Scientist: The target is a cupin domain protein from Pseudomonadota: MRRIVTGHDRGKSVVMIDSPPSRSIGEDVGGLYEIWNTDGDPINSSDSSDKADIDIVLSPAKNGTKFRYFKINPTPDGVPPEILENLAAEAFKKIGAEHERVDTTKHPTMHKTKTIDYIILLEGDVTLLLDEDEVVLQPFDVVVQRGTNHAWINNGSEPALFIAVLIDANINE

The starting nanobody, numbered sequentially along its chain, is: EVQLVESGGGLVQAGGSLRLSCVASGITISDNFLAWYRQPPGNERDWVATISETLIKEADSVKGRFTVSRDNAKNTLYLQMNSLEPEDTATYYCWDMNRYIWGQGTLVTVSS

Computed backbone of the complex, before any changes:
Amino acid sequence: MRRIVTGHDRGKSVVMIDSPPSRSIGEDVGGLYEIWNTDGDPINSSDSSDKADIDIVLSPAKNGTKFRYFKINPTPDGVPPEILENLAAEAFKKIGAEHERVDTTKHPTMHKTKTIDYIILLEGDVTLLLDEDEVVLQPFDVVVQRGTNHAWINNGSEPALFIAVLIDANINE
Amino acid sequence: EVQLVESGGGLVQAGGSLRLSCVASGITISDNFLAWYRQPPGNERDWVATISETLIKEADSVKGRFTVSRDNAKNTLYLQMNSLEPEDTATYYCWDMNRYIWGQGTLVTVSS
């Protein structure tokens, strides 16, 4: 994972950052890998600080955005539902997102955020599970997640890789 | 760089006992969900037991006979197997449920 962030130096375009993600969390449960954040309105291009270099939470600040890679691990085979529920609960806790979990009756990883998300599957065999529908994804499929209950189900044997922009939003169901 | 190494398998008579060990490197076992699985000859891998900081559970098929435990100082996972039966004959695997990393396995043969 490599991020390139551009900026201005005396009116000329330059590379400001050429590095891996600024921070990551929960790598053992898949993980979040932070590229760039914005933290309010208006966005000021003269602010050269790396706002992704902060303690990680799942959702952006009010009127903010989060740009990240995230990984989803495969589901362990043959374990009782209680173990799957505990594994999911620990994973959401590790990424600071336990309060974003919803009713897990349909799947242990059901959750939502108060965001509009632009999401691209880069690698893996994933099903998007919603309350009333499910969609089998292929690499490079695009999802616009509009604050809906969902789970990412990895049907493969290796971690699935996504890239996403989460945009703080007012969600009306 | 993460490795799981099982040991302690062998031949044992029915009714006997064995203790399997899984030594971990590259991870800290106290921070992870670790499991024992077994693969009987010609069959798929079956879940045996799971341990984490908050959970210890053994499969119903080994209930009361097998106990999973760990020694955090030695970074080692254990499976104590008592009252062994011929149906327990399998290769036993240690597995990191978080990272999807398997050990190479240790063979247990239970003779009648």
């Amino acid at each position: 994972m490599r991020r390139i962030v551009t900026g201005h130096d005396r009116g000329k375009s330059v590379v400001m950052i050429d590095s891996p993600p600024s921070r990551s969390i929960g790598e053992d449960v898949g993980g979040l890998y932070e590229i760039w954040n914005t933290d309010g309105d208006p966005i000021n291009s003269s602010d050269s600080s790396d706002k992704a270099d902060i303690d990680i939470v799942l959702s952006p600040a009010k009127n903010g955005t989060k740009f990240r890679y995230f990984k989803i691990n495969p589901t362990p085979d043959g374990v009782p539902p209680e173990i799957l529920e505990n594994l999911a609960a620990e994973a959401f806790k590790k990424i600071g997102a336990e309060h974003e979990r919803v009713d897990t009756t349909k799947h242990p990883t059901m959750h939502k955020t108060k965001t509009i998300d632009y999401i691209i599957l880069l690698e893996g065999d994933v099903t998007l599970l919603l309350d009333e529908d499910e969609v089998v994804l292929q690499p490079f499929d695009v999802v616009v997640q509009r604050g809906t209950n969902h789970a990412w189900i990895n049907n493969g044997s290796e971690p699935a890789l996504f890239i996403a922009v989460l945009i703080d939003a007012n969600i009306n169901e | 760089e993460v490795q799981l190494v099982e040991s302690g398998g062998g031949l044992v008579q029915a009714g006997g006992s064995l203790r399997l060990s899984c030594v971990a490197s590259g991870i800290t076992i106290s921070d992870n969900f670790l499991a024992w699985y077994r693969q009987p000859p010609g069959n798929e891998r079956d879940w045996v037991a799971t341990i984490s900081e908050t959970l210890i559970k053994e499969a119903d098929s080994v209930k009361g006979r097998f106990t999973v435990s760990r020694d955090n100082a030695k970074n080692t996972l254990y499976l104590q197997m008592n009252s062994l039966e011929p149906e327990d004959t399998a290769t036993y695997y240690c597995w990191d449920m978080n990272r999807y990393i398997w050990g190479q396995g240790t063979l247990v043969t239970v003779s009648s």

Colleague: All structures and effects discussed here are computational predictions, not measurements.

Scientist: What does Asn32Lys, in the binder's CDR1, do?

Colleague: It is predicted to be neutral. Like asparagine, lysine only grazes the target's Asp28, so its positive charge apparently goes unused. Binder Asn98 gains contact with target Val29, while binder Tyr100 loses a hydrogen bond to the target's Thr75 backbone. The starting design remains the running best.

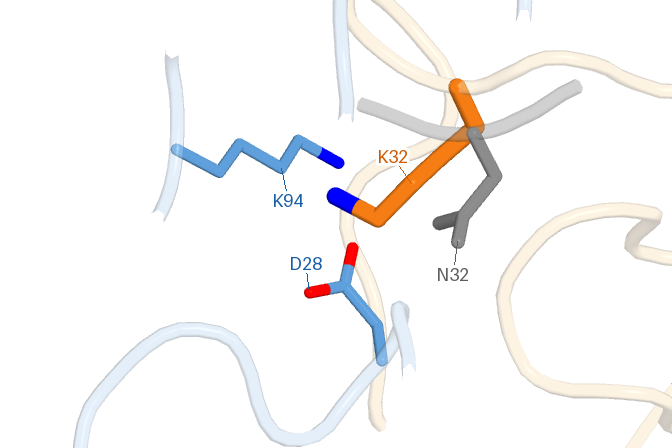
Asn32Lys near target Asp28 and Lys94, with the old side chain gray, the new one orange and target residues blue. Only one of the repeated predictions is pictured each time, with dashes for its possible hydrogen bonds; the text counts only contacts that most of the models share.

Scientist: What about Phe33Tyr, next door?

Colleague: The prediction is deleterious. The binder's Phe33 rests against Asn86, Leu87 and Glu90 on a target helix. Tyrosine adds only a hydroxyl, yet the complex can no longer be modelled reliably. Perhaps the longer ring does not fit there.

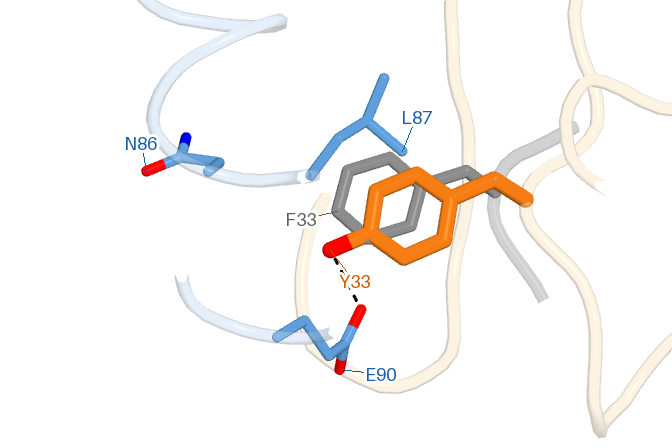
Phe33Tyr with target Asn86, Leu87 and Glu90.

Scientist: And Phe33Tyr together with Thr54Ser in CDR2?

Colleague: That pair is predicted to be strongly deleterious. Binder Thr54 only brushes target Asn86, and serine removes its methyl group. The binding arrangement is again uncertain, so the contacts cannot explain why this fares worse than tyrosine alone.

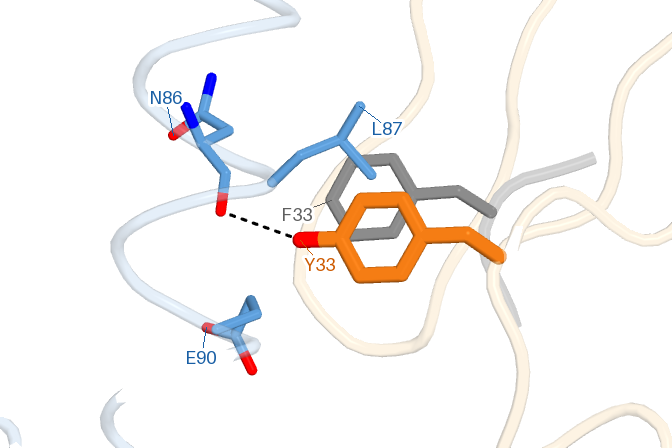
Phe33Tyr in the paired candidate, with target Asn86, Leu87 and Glu90.

Scientist: How do Asn98Lys and Arg99Ser fare in CDR3?

Colleague: Strongly deleterious, by prediction. In the running best, the binder's Asn98 backbone hydrogen-bonds to target Asn73, and its Arg99 lies against target Asp28. The candidate has no dependable placement. Removing arginine from beside an acidic residue may be costly, but the two substitutions cannot be separated.

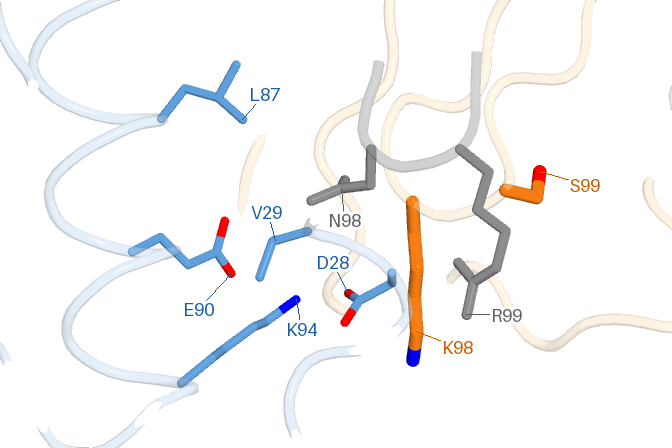
Asn98Lys and Arg99Ser laid onto the earlier design's pose, with target Asp28, Val29, Leu87, Glu90 and Lys94.

Scientist: What happens with Asn32His in CDR1 and Met97Leu in CDR3?

Colleague: They are predicted to be strongly beneficial. Histidine settles against target Asp28, which asparagine hardly reached, and leucine keeps methionine's contact with target Pro76. Binder Asn98 gains a hydrogen bond to Asp28, while binder Tyr100 meets target Ser157 and loses its bond to the Thr75 backbone. Closer engagement of Asp28 and a less flexible hydrophobic side chain could both help. The pair is carried forward as the running best.

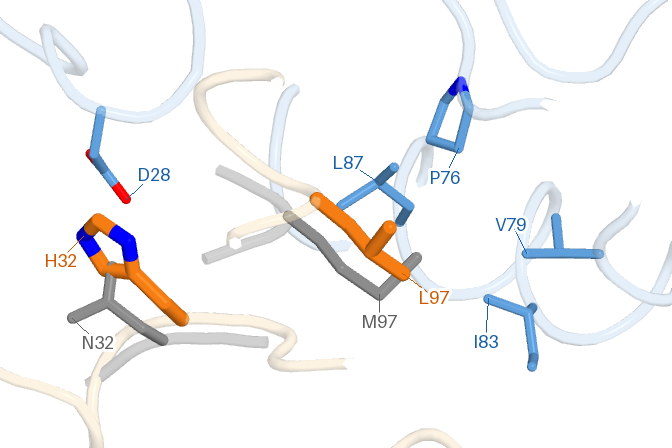
Asn32His and Met97Leu with target Asp28, Pro76, Val79, Ile83 and Leu87.

Scientist: From there, what about His32Arg with Arg99Lys?

Colleague: A large deleterious effect is predicted. The binder's His32 and Arg99 both sit against target Asp28, whereas their replacements only skim it, and binder Asn98 loses its hydrogen bond there. Both new residues are positive, which suggests that this aspartate needs a close fit as well as a compatible charge.

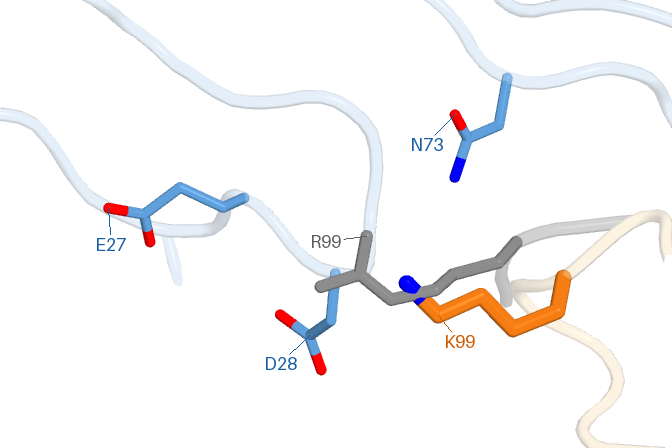
Arg99Lys with target Glu27, Asp28 and Asn73.

Scientist: And Phe33Leu with Leu97Asn?

Colleague: This candidate is predicted to be strongly deleterious. It removes the binder's ring from target Asn86, Leu87 and Glu90 and puts a polar amide in place of the leucine against target Pro76. No trustworthy complex emerges. Either change could spoil the nonpolar fit.

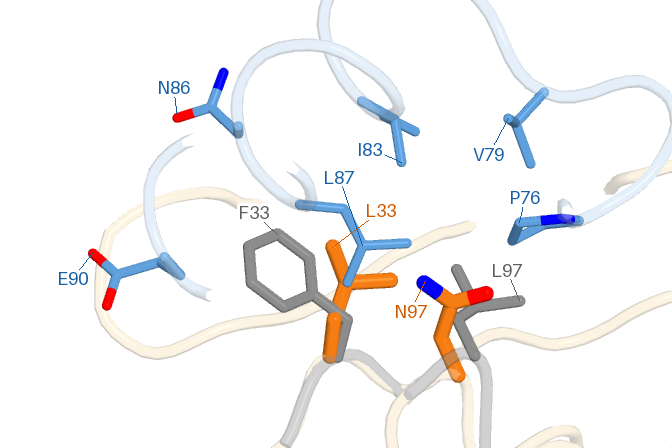
Phe33Leu and Leu97Asn laid onto the earlier design's pose, with target Pro76, Val79, Ile83, Asn86, Leu87 and Glu90.

Scientist: What do Phe33His and Asn98Thr do together?

Colleague: The predicted effect is beneficial. Histidine keeps phenylalanine's contacts with the target helix and adds a hydrogen bond to Asn86, as a compact polar ring can. Threonine retains the backbone bond to target Asn73 and leans against target Asp28, which now hydrogen-bonds to binder His32 instead of position 98. Binder Asp31 gains a salt bridge to target Lys94, though it also approaches the like-charged Asp28. The credit cannot be divided, and both substitutions enter the running best.

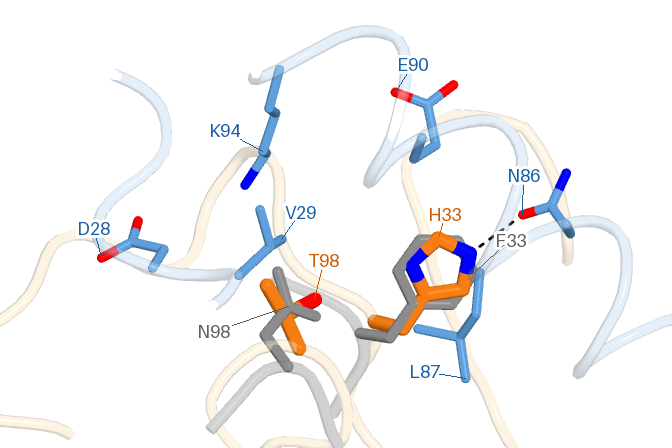
Phe33His and Asn98Thr with target Asp28, Val29, Asn86, Leu87, Glu90 and Lys94.

Scientist: What about Leu55Tyr in CDR2?

Colleague: It comes out strongly deleterious in the prediction. The binder's Leu55 nestles against Glu82 and Ile83 on the target helix. With tyrosine the docking becomes uncertain, possibly because a long, rigid ring cannot reproduce leucine's fit.

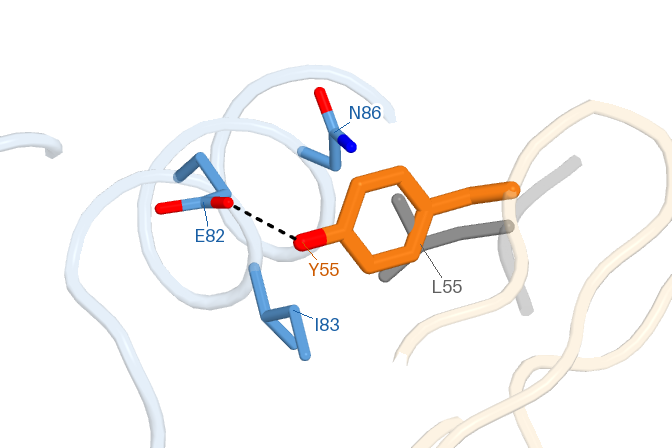
Leu55Tyr with target Glu82, Ile83 and Asn86.

Scientist: And Leu55Arg?

Colleague: That too is predicted to be strongly deleterious. Arginine could in principle pair with target Glu82, but no reliable arrangement appears. Leucine's compact, nonpolar contact with target Ile83 may matter more than an extra charge.

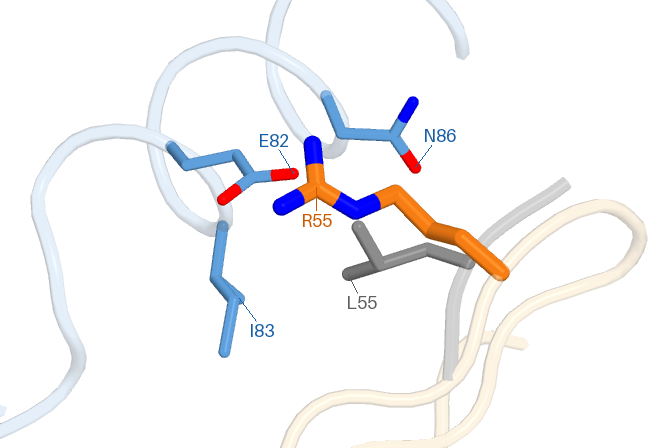
Leu55Arg laid onto the earlier design's pose, with target Glu82, Ile83 and Asn86.

Scientist: How does Thr50Ser in CDR2 go with Tyr100Arg in CDR3?

Colleague: The combination is predicted to be strongly deleterious. Serine still touches target Ile83. Where tyrosine lay against target Pro74 and Ser157, arginine contacts Asn73 and Pro74, hydrogen-bonds to the Ser157 backbone and forms a salt bridge with Glu158. Binder Ser52 and Thr54 also gain hydrogen bonds to target Glu90. However, binder Leu97 loses target Leu87, and binder Asp31 loses its salt bridge. New polar contacts, which must compete with water, may not repay the lost packing.

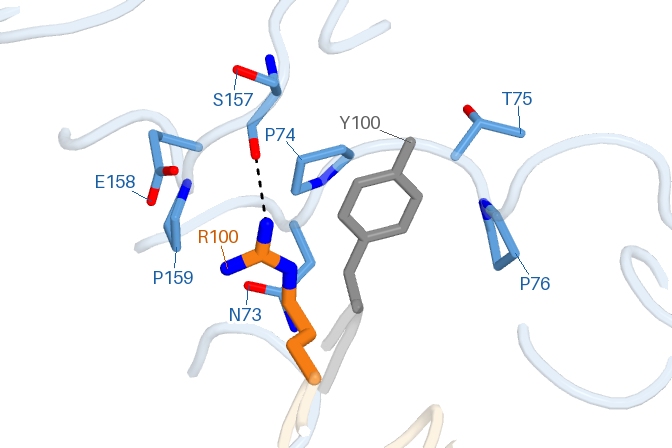
Tyr100Arg with target Asn73, Pro74, Thr75, Pro76, Ser157, Glu158 and Pro159.

Scientist: What about Leu55Ile with Arg99Ala?

Colleague: The prediction is again strongly deleterious. Isoleucine keeps target Ile83 and exchanges Glu82 for Asn86, and binder Trp95 gains contact with target Pro76. Alanine gives up arginine's packing and salt bridge with target Asp28, barely reaching it or Asn73. That is the more visible loss, although isoleucine's different branching could contribute.

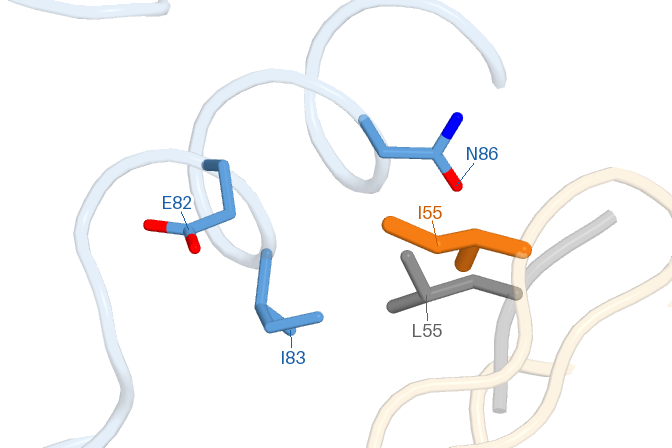
Leu55Ile with target Glu82, Ile83 and Asn86.

Scientist: What does Arg99Gln do alone?

Colleague: By itself it is predicted to be strongly deleterious. Glutamine is polar but shorter and uncharged, so it cannot keep the salt bridge to target Asp28, and the binder's placement becomes doubtful. This isolates position 99, and suggests that arginine's reach and flat, charged tip suit that acidic loop.

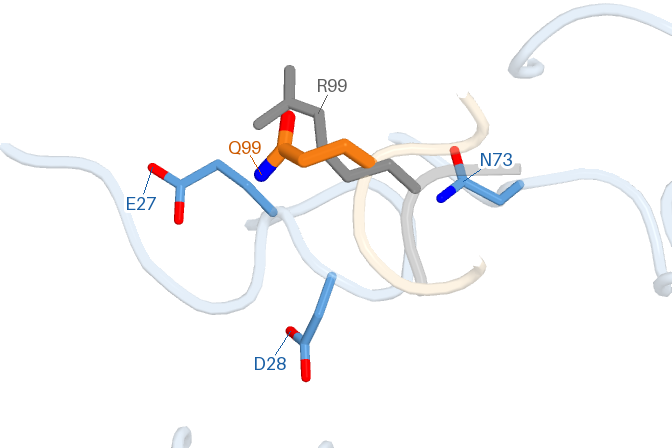
Arg99Gln with target Glu27, Asp28 and Asn73.

Scientist: And Thr50Tyr with Lys57Arg, both in CDR2?

Colleague: Their predicted effect is strongly deleterious. Tyrosine keeps threonine's contact with target Ile83 and adds a hydrogen bond to Asn86. Arginine keeps lysine's salt bridge to target Glu82 but leaves Pro80. Binder Tyr100 gains contacts with target Asn73 and the Pro74 backbone. CDR1, however, loses the Asp31 salt bridge and the hydrogen bonds from His32 to target Asp28 and His33 to target Asn86. The added bulk may shift the binder enough to loosen that loop.

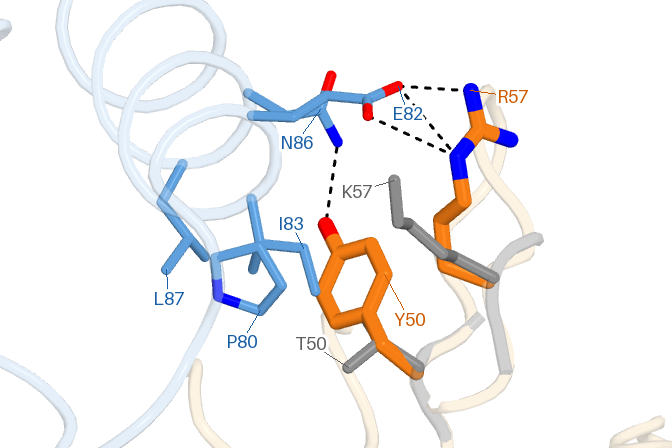
Thr50Tyr and Lys57Arg with target Pro80, Glu82, Ile83, Asn86 and Leu87.

Scientist: What happens with Asp31Trp in CDR1 and Thr98Leu in CDR3?

Colleague: They are predicted to be strongly deleterious. Aspartate had a backbone hydrogen bond and a salt bridge to target Lys94, while tryptophan finds no lasting contact. Leucine keeps the backbone bond to target Asn73 but turns from Asp28 toward Val29, Leu87 and Glu90. Binder His32 also loses its bond to Asp28. The extra hydrophobic surface seems a poor trade for those contacts.

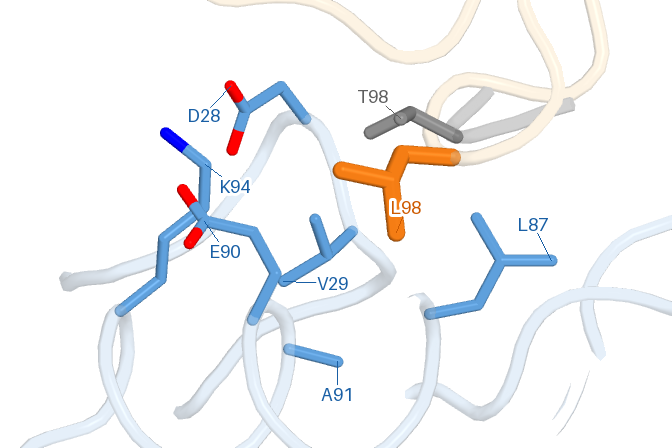
Thr98Leu with target Asp28, Val29, Leu87, Glu90, Ala91 and Lys94.

Scientist: What about Trp95Asn, at the base of CDR3?

Colleague: This substitution is predicted to be beneficial. Neither the running best's tryptophan nor the asparagine touches the target consistently, so the effect is probably indirect. Binder Leu97 gains target Val79, and binder Tyr100 hydrogen-bonds to the target's Asp77 backbone. Binder Asp31 loses both its Lys94 salt bridge and its unfavorable closeness to Asp28, and binder Ser52 loses a bond to target Asn86. Removing the large ring may let CDR3 settle better. This becomes the running best.

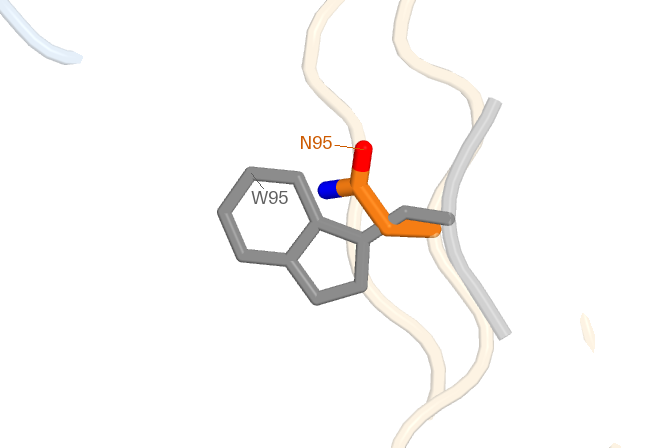
Trp95Asn, with no target residue close enough to be drawn.

Scientist: On that background, how does Leu55Ser fare?

Colleague: It is deleterious in the prediction. Leucine now lies against target Ile83 and Asn86, whereas serine merely brushes Asn86. Binder Trp47 also loses Ile83, binder His33 moves its hydrogen bond from target Asn86 to Glu90, and binder Asp31 loses its backbone bond to target Lys94. Binder Tyr100 regains target Ser157, but serine appears too small and polar to cover Ile83.

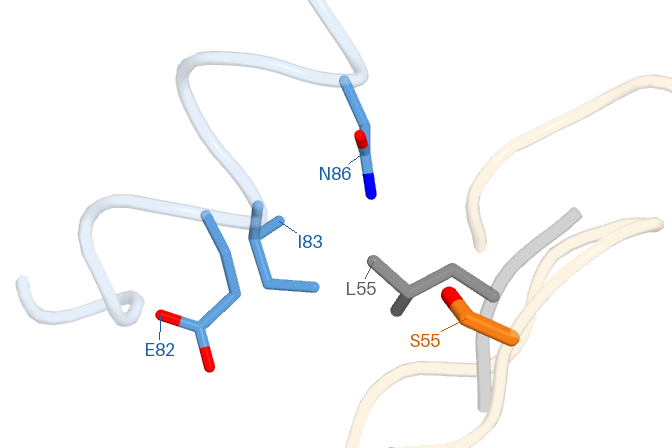
Leu55Ser with target Glu82, Ile83 and Asn86.

Scientist: And Leu97Met with Arg99Ala?

Colleague: That pair is predicted to be deleterious. Methionine keeps target Pro76 and Val79 but swaps Leu87 for Ile83, and alanine largely lets go of target Asp28. Binder Tyr100 loses target Pro76 and the Asp77 backbone. Binder Asp31 trades its backbone bond to target Lys94 for a salt bridge, again close to Asp28, and binder Ser52 regains target Asn86. These gains apparently do not offset the looser CDR3.

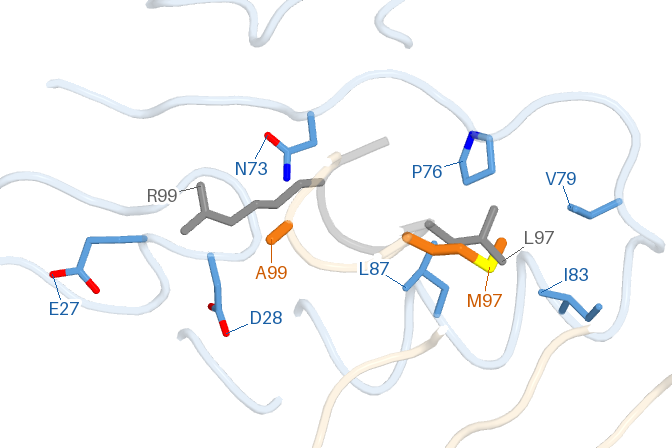
Leu97Met and Arg99Ala with target Glu27, Asp28, Asn73, Pro76, Val79, Ile83 and Leu87.

Scientist: Which design is best overall?

Colleague: The one carrying Asn32His, Phe33His, Trp95Asn, Met97Leu and Asn98Thr. It is predicted to be a large improvement on the start, with a confidently modelled interface. Its sequence is: EVQLVESGGGLVQAGGSLRLSCVASGITISDHHLAWYRQPPGNERDWVATISETLIKEADSVKGRFTVSRDNAKNTLYLQMNSLEPEDTATYYCNDLTRYIWGQGTLVTVSS

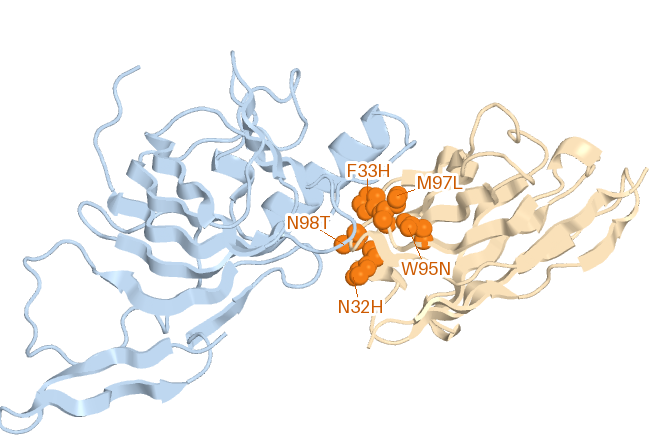
The whole final complex, with the target pale blue, the binder pale orange and side chains that differ from the start as orange spheres.

Scientist: So what does this target want from a binder?

Colleague: The predictions favor close nonpolar cover for target Pro76, Val79, Pro80, Ile83 and Leu87. The binder supplies it through Leu55, Leu97, Thr50 and framework Trp47, with Tyr100 against the target's Pro74 and Pro76.

Around that patch, they favor well-fitted polar groups. Target Asp28 is met by binder His32, Thr98 and Arg99, and target Asn86 by the compact His33 ring and Thr54. Binder Lys57 pairs with target Glu82. Binder Tyr37 and Tyr100 hydrogen-bond to the target's Asp77 backbone, while the backbones of binder Asp31 and Thr98 bond to target Lys94 and Asn73. At binder position 95, asparagine is favored over tryptophan. The preferences at 32, 33, 97 and 98 rest on paired substitutions, so their individual weight is uncertain.

The predictions disfavor tyrosine at binder position 33, bulky, charged or small polar replacements for Leu55, and giving up Arg99. They also argue against adding hydrogen bonds or salt bridges at the expense of the existing fit.